Side-chain requirements of a minibinder against a Sporomusa flagellar protein

The target was a Sporomusa protein annotated as containing the C-terminal domain of flagellar hook-associated protein 2, and the sequence used may represent a single domain. Its binding site was largely helical, with intervening loops, and combined an arginine-rich surface with exposed hydrophobic side chains.

Target sequence: MTGMRTITGIAAEGLASSYGANSTAVAAAGKQATAAQTEDAFFQIQQAAVGKQITEFAESVQVLNRRLRVFSSGGMFELYYSKSGSGEGFSSFARNSLRSLVDAYNNVNGMIKSSGYVTEEGKRLLNGVQGLLQGKEGQDYLNMGLMVDKDTGMIKLDEQKLVSFLGENAEQAKKLLVDKGFLAPMLQNIVEDVLGKKEDYYFCRPFSVSV

Starting minibinder sequence: MSKRERREEKLEKLIKDYYPLMKKLDEMIEEAYKDYDPYDPEQKEKMDRLEDIREEIYESMLEEFREILEEAE

Computed backbone of the complex, before any changes:
Amino acid sequence: MTGMRTITGIAAEGLASSYGANSTAVAAAGKQATAAQTEDAFFQIQQAAVGKQITEFAESVQVLNRRLRVFSSGGMFELYYSKSGSGEGFSSFARNSLRSLVDAYNNVNGMIKSSGYVTEEGKRLLNGVQGLLQGKEGQDYLNMGLMVDKDTGMIKLDEQKLVSFLGENAEQAKKLLVDKGFLAPMLQNIVEDVLGKKEDYYFCRPFSVSV
Amino acid sequence: MSKRERREEKLEKLIKDYYPLMKKLDEMIEEAYKDYDPYDPEQKEKMDRLEDIREEIYESMLEEFREILEEAE
């Protein structure tokens, strides 16, 4: 049995075999239903809500995964060393790519922060990134235009600083973004861990009570 | 300088900046395609990565093109 399930499977799992009613429709008719039927319908609404959040979270992680591809070894910085132009095209491409990566990261962070069903493991999922951006390399990331908001966990990007940093410190930018132990590999490891986990590792799926 | 002339200048610069980048990537893809074996997982992953970078460059150019047009009015 896998830990990953469809939204439909998640909604049905805790109530196994006995029920299939639309929880919203049953709640609307609740005064004519038995207490057991009303309780079951509410439980199925909760199951569907958690399932939707798990799906949206999984989708946001896949988007992040896709945005990380250009920051791999053999990725975008290979184009920089070609000396095939002014370098402004590279700076524009790198800026837009990092903007997209930051947006994808912030979307994952938002899915975690906005959910009432997140486990303690889910709450800590992105802590390593905060530690990286605020740790011993924190000043270097800040000089490149990256920082994390302690209150929200969101990454902020100063695109002007980034473009200037890329123009003057491209090797350092590559280190901070691509090299082992730095931003993109750390995010890739997080993504790989998430995609390897059961769907209920990061989100609490309500369990049916024992009958 | 008129708004139209400024827009044309920005579009010209966009093409000028990105063309060498796209040309180099096309060369890298051509080189990777020599003796390409799609059943070798490492070669397939490299080719897929280069194609993904190509798509990202196109998306980057399109976004900047859109921004230039929207800035004008």
């Amino acid at each position: 049995m896998t830990g990953m399930r469809t939204i439909t499977g998640i909604a049905a799992e805790g109530l196994a075999s006995s029920y299939g009613a639309n929880s919203t429709a049953v709640a609307a008719a609740g005064k004519q239903a038995t207490a057991a039927q009303t309780e079951d319908a509410f439980f199925q609404i909760q199951q569907a809500a958690v399932g939707k959040q798990i799906t949206e979270f999984a989708e946001s992680v896949q988007v992040l995964n896709r945005r990380l591809r250009v920051f791999s070894s053999g990725g975008m910085f290979e184009l920089y060393y070609s000396k095939s132009g002014s370098g402004e095209g590279f700076s524009s491409f790198a800026r837009n790519s990092l903007r997209s990566l930051v947006d994808a990261y912030n979307n994952v962070n938002g899915m975690i922060k906005s959910s009432g069903y997140v486990t303690e493991e889910g709450k800590r999922l992105l802590n390593g990134v905060q530690g990286l951006l605020q740790g011993k390399e924190g000043q270097d990331y800040l000089n490149m235009g990256l920082m994390v908001d302690k209150d929200t966990g969101m990454i902020k990007l100063d695109e002007q600083k980034l473009v200037s940093f890329l123009g003057e410190n491209a090797e350092q930018a590559k280190k901070l973004l691509v090299d082992k132990g730095f931003l993109a590999p750390m995010l890739q490891n997080i993504v790989e861990d998430v995609l390897g986990k059961k769907e209920d590792y990061y989100f609490c799926r309500p369990f049916s009570v024992s009958v | 300088m008129s708004k139209r002339e400024r827009r044309e200048e920005k579009l010209e610069k966009l093409i000028k900046d990105y063309y060498p980048l796209m040309k180099k990537l096309d060369e890298m893809i051509e080189e990777a395609y020599k003796d390409y074996d799609p059943y070798d997982p490492e070669q397939k992953e490299k080719m897929d990565r280069l194609e993904d970078i190509r798509e990202e460059i196109y998306e980057s150019m399109l976004e900047e093109f859109r921004e230039i047009l929207e800035e004008a009015e």

All structures and binding outcomes were computational predictions, and none was measured. The 73-residue binder met the site with two helices. The first lay along the target's Leu79 and the stretch from Glu88 to Phe93, while the second ran past Arg67, Arg69, Val70, Phe93, Arg95, Asn96 and Arg99. Each variant was built on and compared with the best design so far, termed the reference. Replacements always refer to binder residues.

The first variant carried alanine in place of Glu64 and ranked far worse than the starting design. This second-helix glutamate had formed a salt bridge with the target's Arg95 and a hydrogen bond with Asn96. A methyl group can supply neither, which probably explains why no reliable complex was predicted.

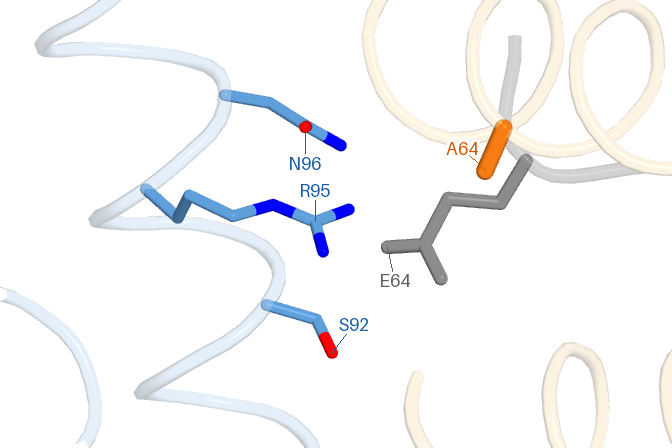
Alanine in place of Glu64 near Ser92, Arg95 and Asn96, with the old side chain gray, the new one orange and target residues blue. Throughout, dashed lines are the polar contacts of just the one model drawn; the description keeps to bonds found in a majority of the models.

Tyrosine in place of the neighboring Glu63 ranked better and became the reference. The glutamate had only grazed the target's Arg99, whereas the tyrosine rested against both Arg99 and Asn96. An aromatic ring offers a broad face to flat guanidinium and amide groups, a plausible source of the gain. The binder's Tyr18 also acquired a hydrogen bond to the target's Ser92.

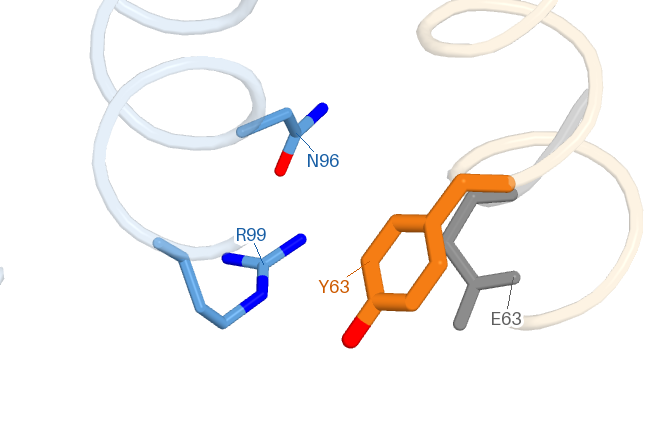
Tyrosine in place of Glu63, with the target's Asn96 and Arg99.

With aspartate in place of Glu56, also on the second helix, the design ranked better again, and the replacement was carried forward. The shorter acid gave up a hydrogen bond to the target's Ser97 but kept the salt bridge with Arg67 and the packing against Val70 and Phe93. It also paired with Arg66, as the binder's Asp52 and Glu55 now did. Drawing this arginine into an acidic cluster may have accounted for the improvement.

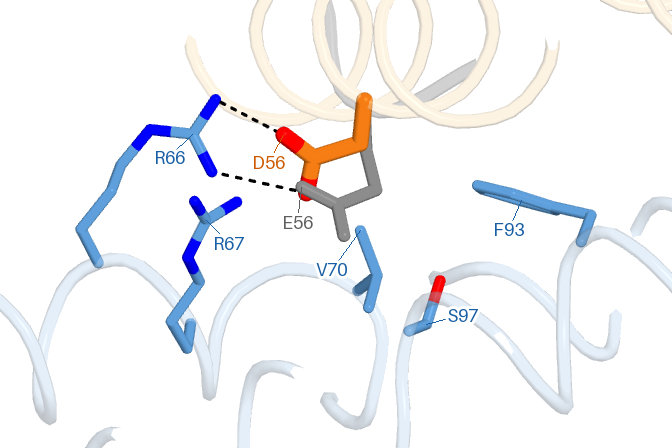
Aspartate in place of Glu56, with the target's Arg66, Arg67, Val70, Phe93 and Ser97.

A variant combining isoleucine in place of Glu8, isoleucine in place of Leu25 and leucine in place of Ile57 ranked about the same and was not retained. Position 8 had no persistent contact with the target in either form, while positions 25 and 57 still met Leu79 and Phe93, respectively. New contacts elsewhere, including a salt bridge from the binder's Arg49 to the target's Glu78, brought no net benefit.

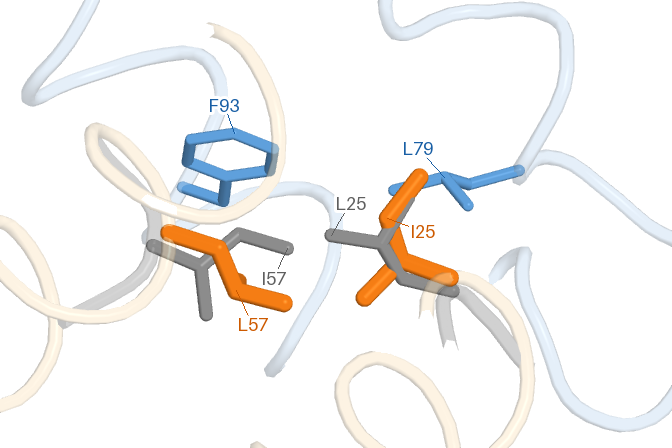
Leucine in place of Ile57 and isoleucine in place of Leu25, with the target's Leu79 and Phe93.

Arginine in place of Glu45 ranked far worse. The glutamate, on the second helix, had formed a salt bridge with the target's Arg69, and the variant could not be placed on the target with confidence. Reversing the charge presumably turned an attraction into a repulsion.

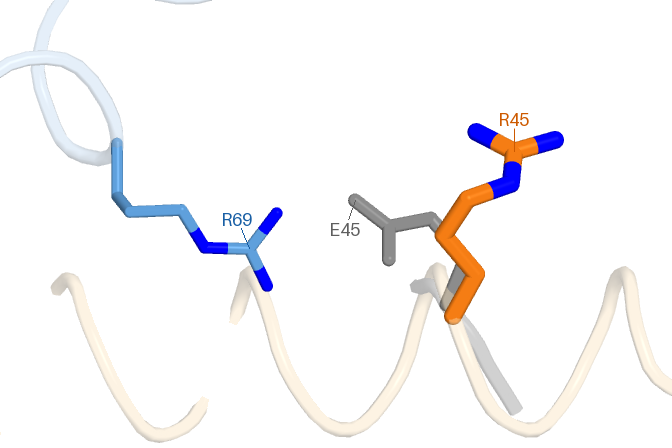
Arginine in place of Glu45, superimposed on the reference pose beside the target's Arg69.

When glycine was put in place of Glu64, the result also ranked far worse and gave no dependable binding mode. In the reference, the glutamate bridged to the target's Arg95 and hydrogen-bonded to Ser92 and Asn96. Glycine can weaken a helix, but helix-favoring alanine had fared similarly, so loss of the carboxylate was the likelier cause.

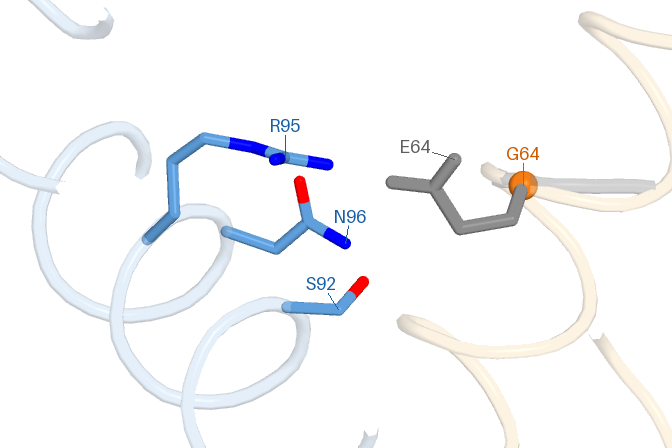
Glycine in place of Glu64, superimposed on the reference pose near the target's Ser92, Arg95 and Asn96.

Methionine in place of Leu25, on the first helix, left the ranking essentially unchanged. The flexible hydrophobic chain lay against the target's Leu79 as leucine had, and the binder's Asp17 gained a contact with Gly89. The reference kept its leucine.

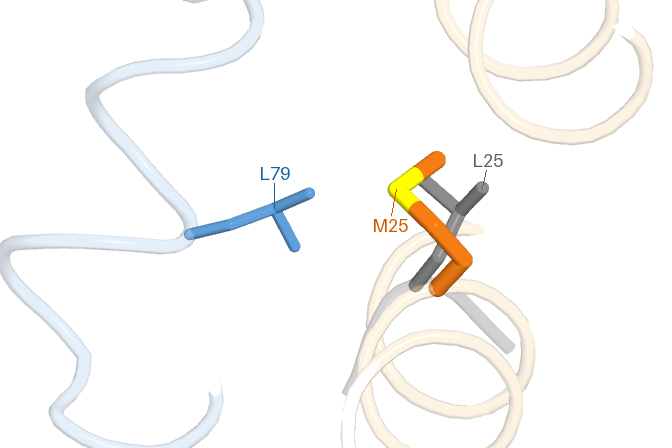
Methionine in place of Leu25, with the target's Leu79.

Tested alone, leucine in place of Ile57 ranked level with the reference and was set aside. Both isomers touched the target's Phe93, suggesting that the ring was indifferent to where this side chain branched.

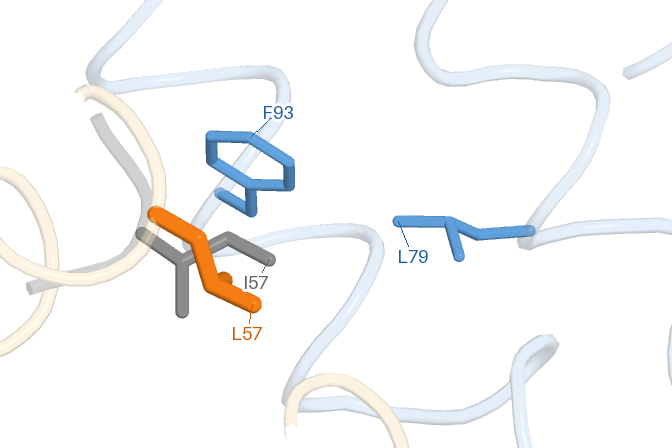
Leucine in place of Ile57, with the target's Leu79 and Phe93.

The variant with aspartate in place of Glu64 ranked about the same and was not adopted. It preserved the bonds to the target's Arg95 and Asn96, although both position 64 and the binder's Tyr18 lost their hydrogen bonds to Ser92. Elsewhere, the binder's Arg49 paired with Glu78, and Ser60 gained a backbone hydrogen bond with Asn96. Set beside alanine and glycine, this result implied that the acidic group mattered more than its reach.

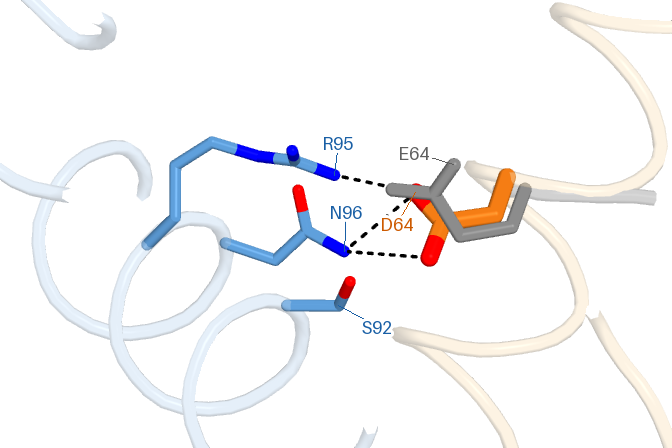
Aspartate in place of Glu64, with the target's Ser92, Arg95 and Asn96.

Leucine in place of Arg49, leucine in place of Ile57 and aspartate in place of Glu64 together ranked better, and all three entered the reference. Arg49 had hydrogen-bonded to the backbone of the target's Gly74, whereas Leu49 nestled against Arg69 and Ser72. The binder's Asp52 also settled against Arg69, and the other two replacements made the same contacts as before.

Because those two had been neutral singly, Leu49 was the likeliest contributor, perhaps by adding nonpolar contact and removing a positive charge near Arg69. It was never tested alone, however, so a joint effect remained possible.

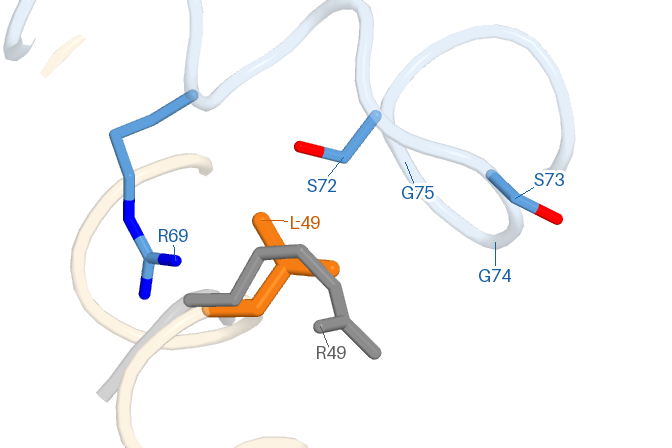
Leucine in place of Arg49, with the target's Arg69 and the loop from Ser72 to Gly75.

Isoleucine in place of Leu25, now on its own, made no appreciable difference to the ranking and was not kept. Contact with the target's Leu79 persisted, consistent with a position that accepted hydrophobic side chains of several shapes.

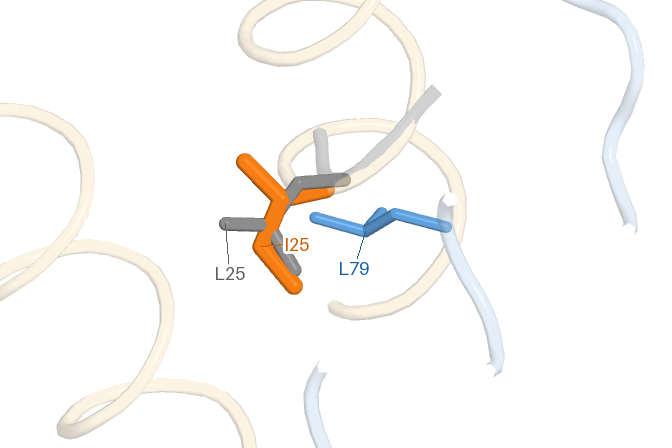
Isoleucine in place of Leu25, with the target's Leu79.

Valine in place of Ile53 ranked on a par with the reference, which stood. The smaller side chain still reached the target's Val70, Gly75 and Phe93 from the second helix, and the binder's Leu49 gained contacts with Gly74 and Gly75. These may have offset the lost bulk.

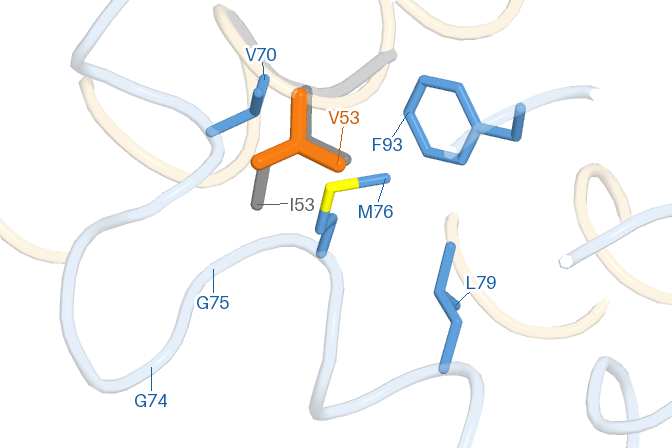
Valine in place of Ile53, with target residues including Val70, Gly75 and Phe93.

Another variant joined arginine in place of Lys24, isoleucine in place of Asp52 and valine in place of Ile53; it ranked about the same and was not carried forward. Arg24 added the target's Ser82 to its Leu79 contact, and Val53 additionally reached Met76. Ile52 stayed against Arg66 and Arg69 but lost the salt bridges to both and a backbone hydrogen bond with Arg66. Gains and losses may have cancelled, or each may have been small.

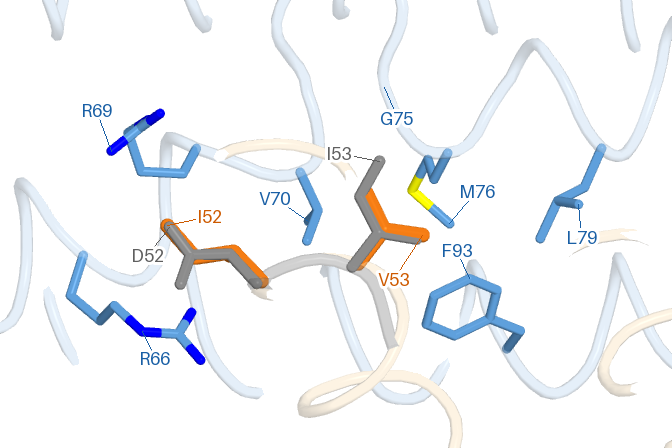
Valine in place of Ile53 and isoleucine in place of Asp52, with target residues including Arg66, Arg69, Val70, Met76 and Phe93.

With histidine in place of Lys13, the ranking held steady and the reference was unchanged. This first-helix lysine had formed a salt bridge with the target's Glu88, while histidine made no lasting contact. That ion pair therefore appeared to contribute little.

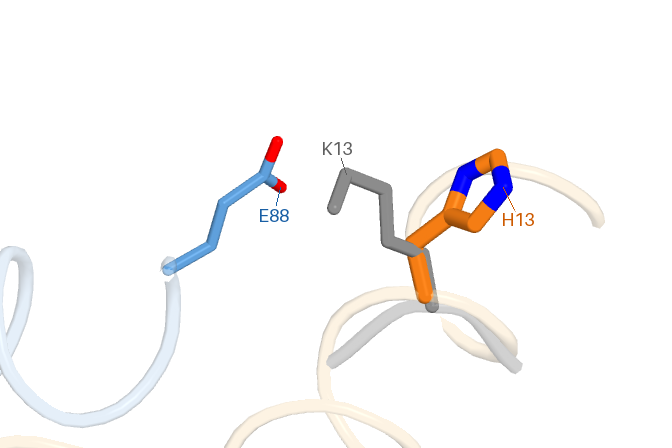
Histidine in place of Lys13, with the target's Glu88.

Serine in place of Asp48, on the second helix, ranked neither better nor worse and was not retained. The aspartate had only skirted the target's Arg69, and the serine formed a hydrogen bond with it. The new bond may merely have compensated for the removal of a nearby negative charge.

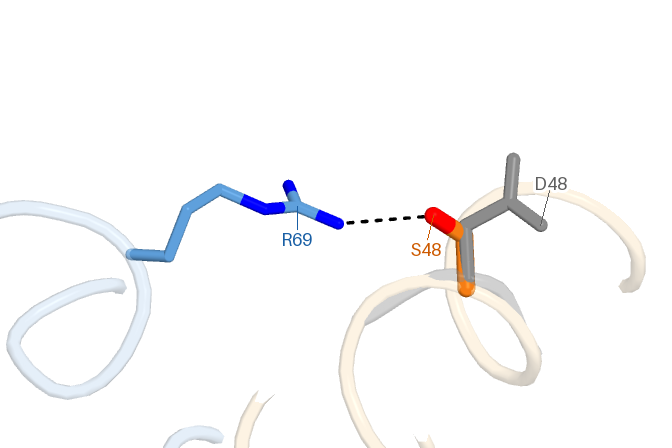
Serine in place of Asp48, with the target's Arg69.

On the first helix, leucine in place of Pro20, threonine in place of Leu21 and isoleucine in place of Lys24 together ranked worse. Position 20 had no stable target contact before or after. Leu21 had lain against the target's Gly89 and Phe90, but the smaller, more polar threonine only brushed these and Tyr80. Ile24 lost the lysine's contact with Leu79 and scarcely reached Lys83. Looser packing was a reasonable explanation, although no single replacement could be blamed.

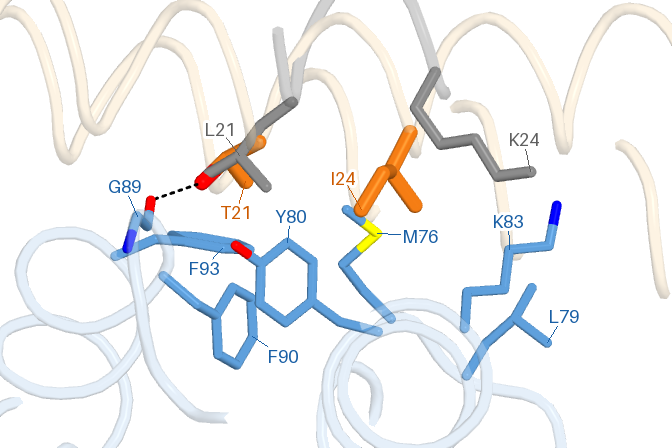
Threonine in place of Leu21 and isoleucine in place of Lys24, with target residues including Leu79, Tyr80, Lys83, Gly89 and Phe90.

Isoleucine in place of Asp52, by itself, ranked about the same and was not adopted. It again gave up the polar bonds to the target's Arg66 and Arg69 while remaining against both side chains, and the binder's Pro20 gained a contact with Gly85. Neighboring acids may have satisfied these arginines well enough for nonpolar contact to suffice here.

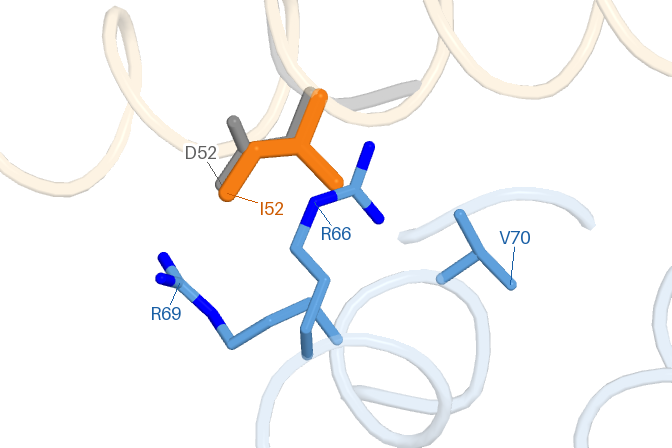
Isoleucine in place of Asp52, with the target's Arg66, Arg69 and Val70.

The best design overall carried Leu49, Asp56, Leu57, Tyr63 and Asp64. It ranked far better than the starting design, and its interface was predicted with confidence.

Final minibinder sequence: MSKRERREEKLEKLIKDYYPLMKKLDEMIEEAYKDYDPYDPEQKEKMDLLEDIREDLYESMLYDFREILEEAE

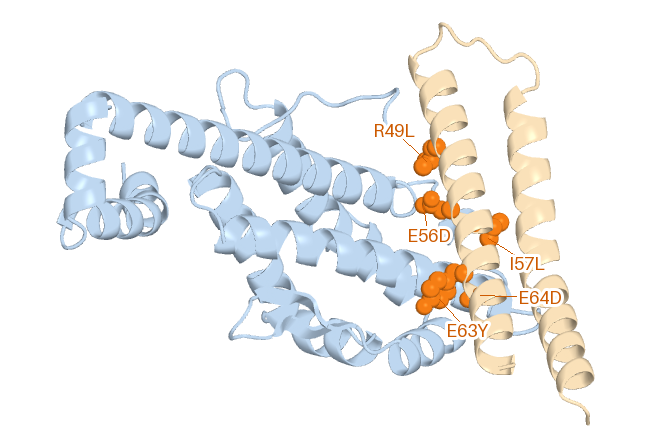
The final complex, with the target pale blue, the binder pale orange and side chains that differ from the start as orange spheres.

Taken together, the predictions favored an acidic second helix facing the target's arginines. The clearest preferences were for glutamate or aspartate at binder position 64, opposite Arg95 and Asn96, and for glutamate over arginine at position 45, opposite Arg69. Aspartate was preferred at position 56, by Arg66 and Arg67, and tyrosine at position 63, against Arg99. Leucine at position 49 was favored as part of a combination. The salt bridges from positions 13 and 52 appeared dispensable.

The modelled hydrophobic contacts allowed more latitude, with leucine, isoleucine or methionine at position 25 against Leu79, isoleucine or valine at position 53 against Val70 and Phe93, and isoleucine or leucine at position 57 against Phe93. The predictions argued against removing the acid at position 64, placing a positive charge at position 45, or changing positions 20, 21 and 24 together in a way that loosened the first helix from Leu79 and Phe90.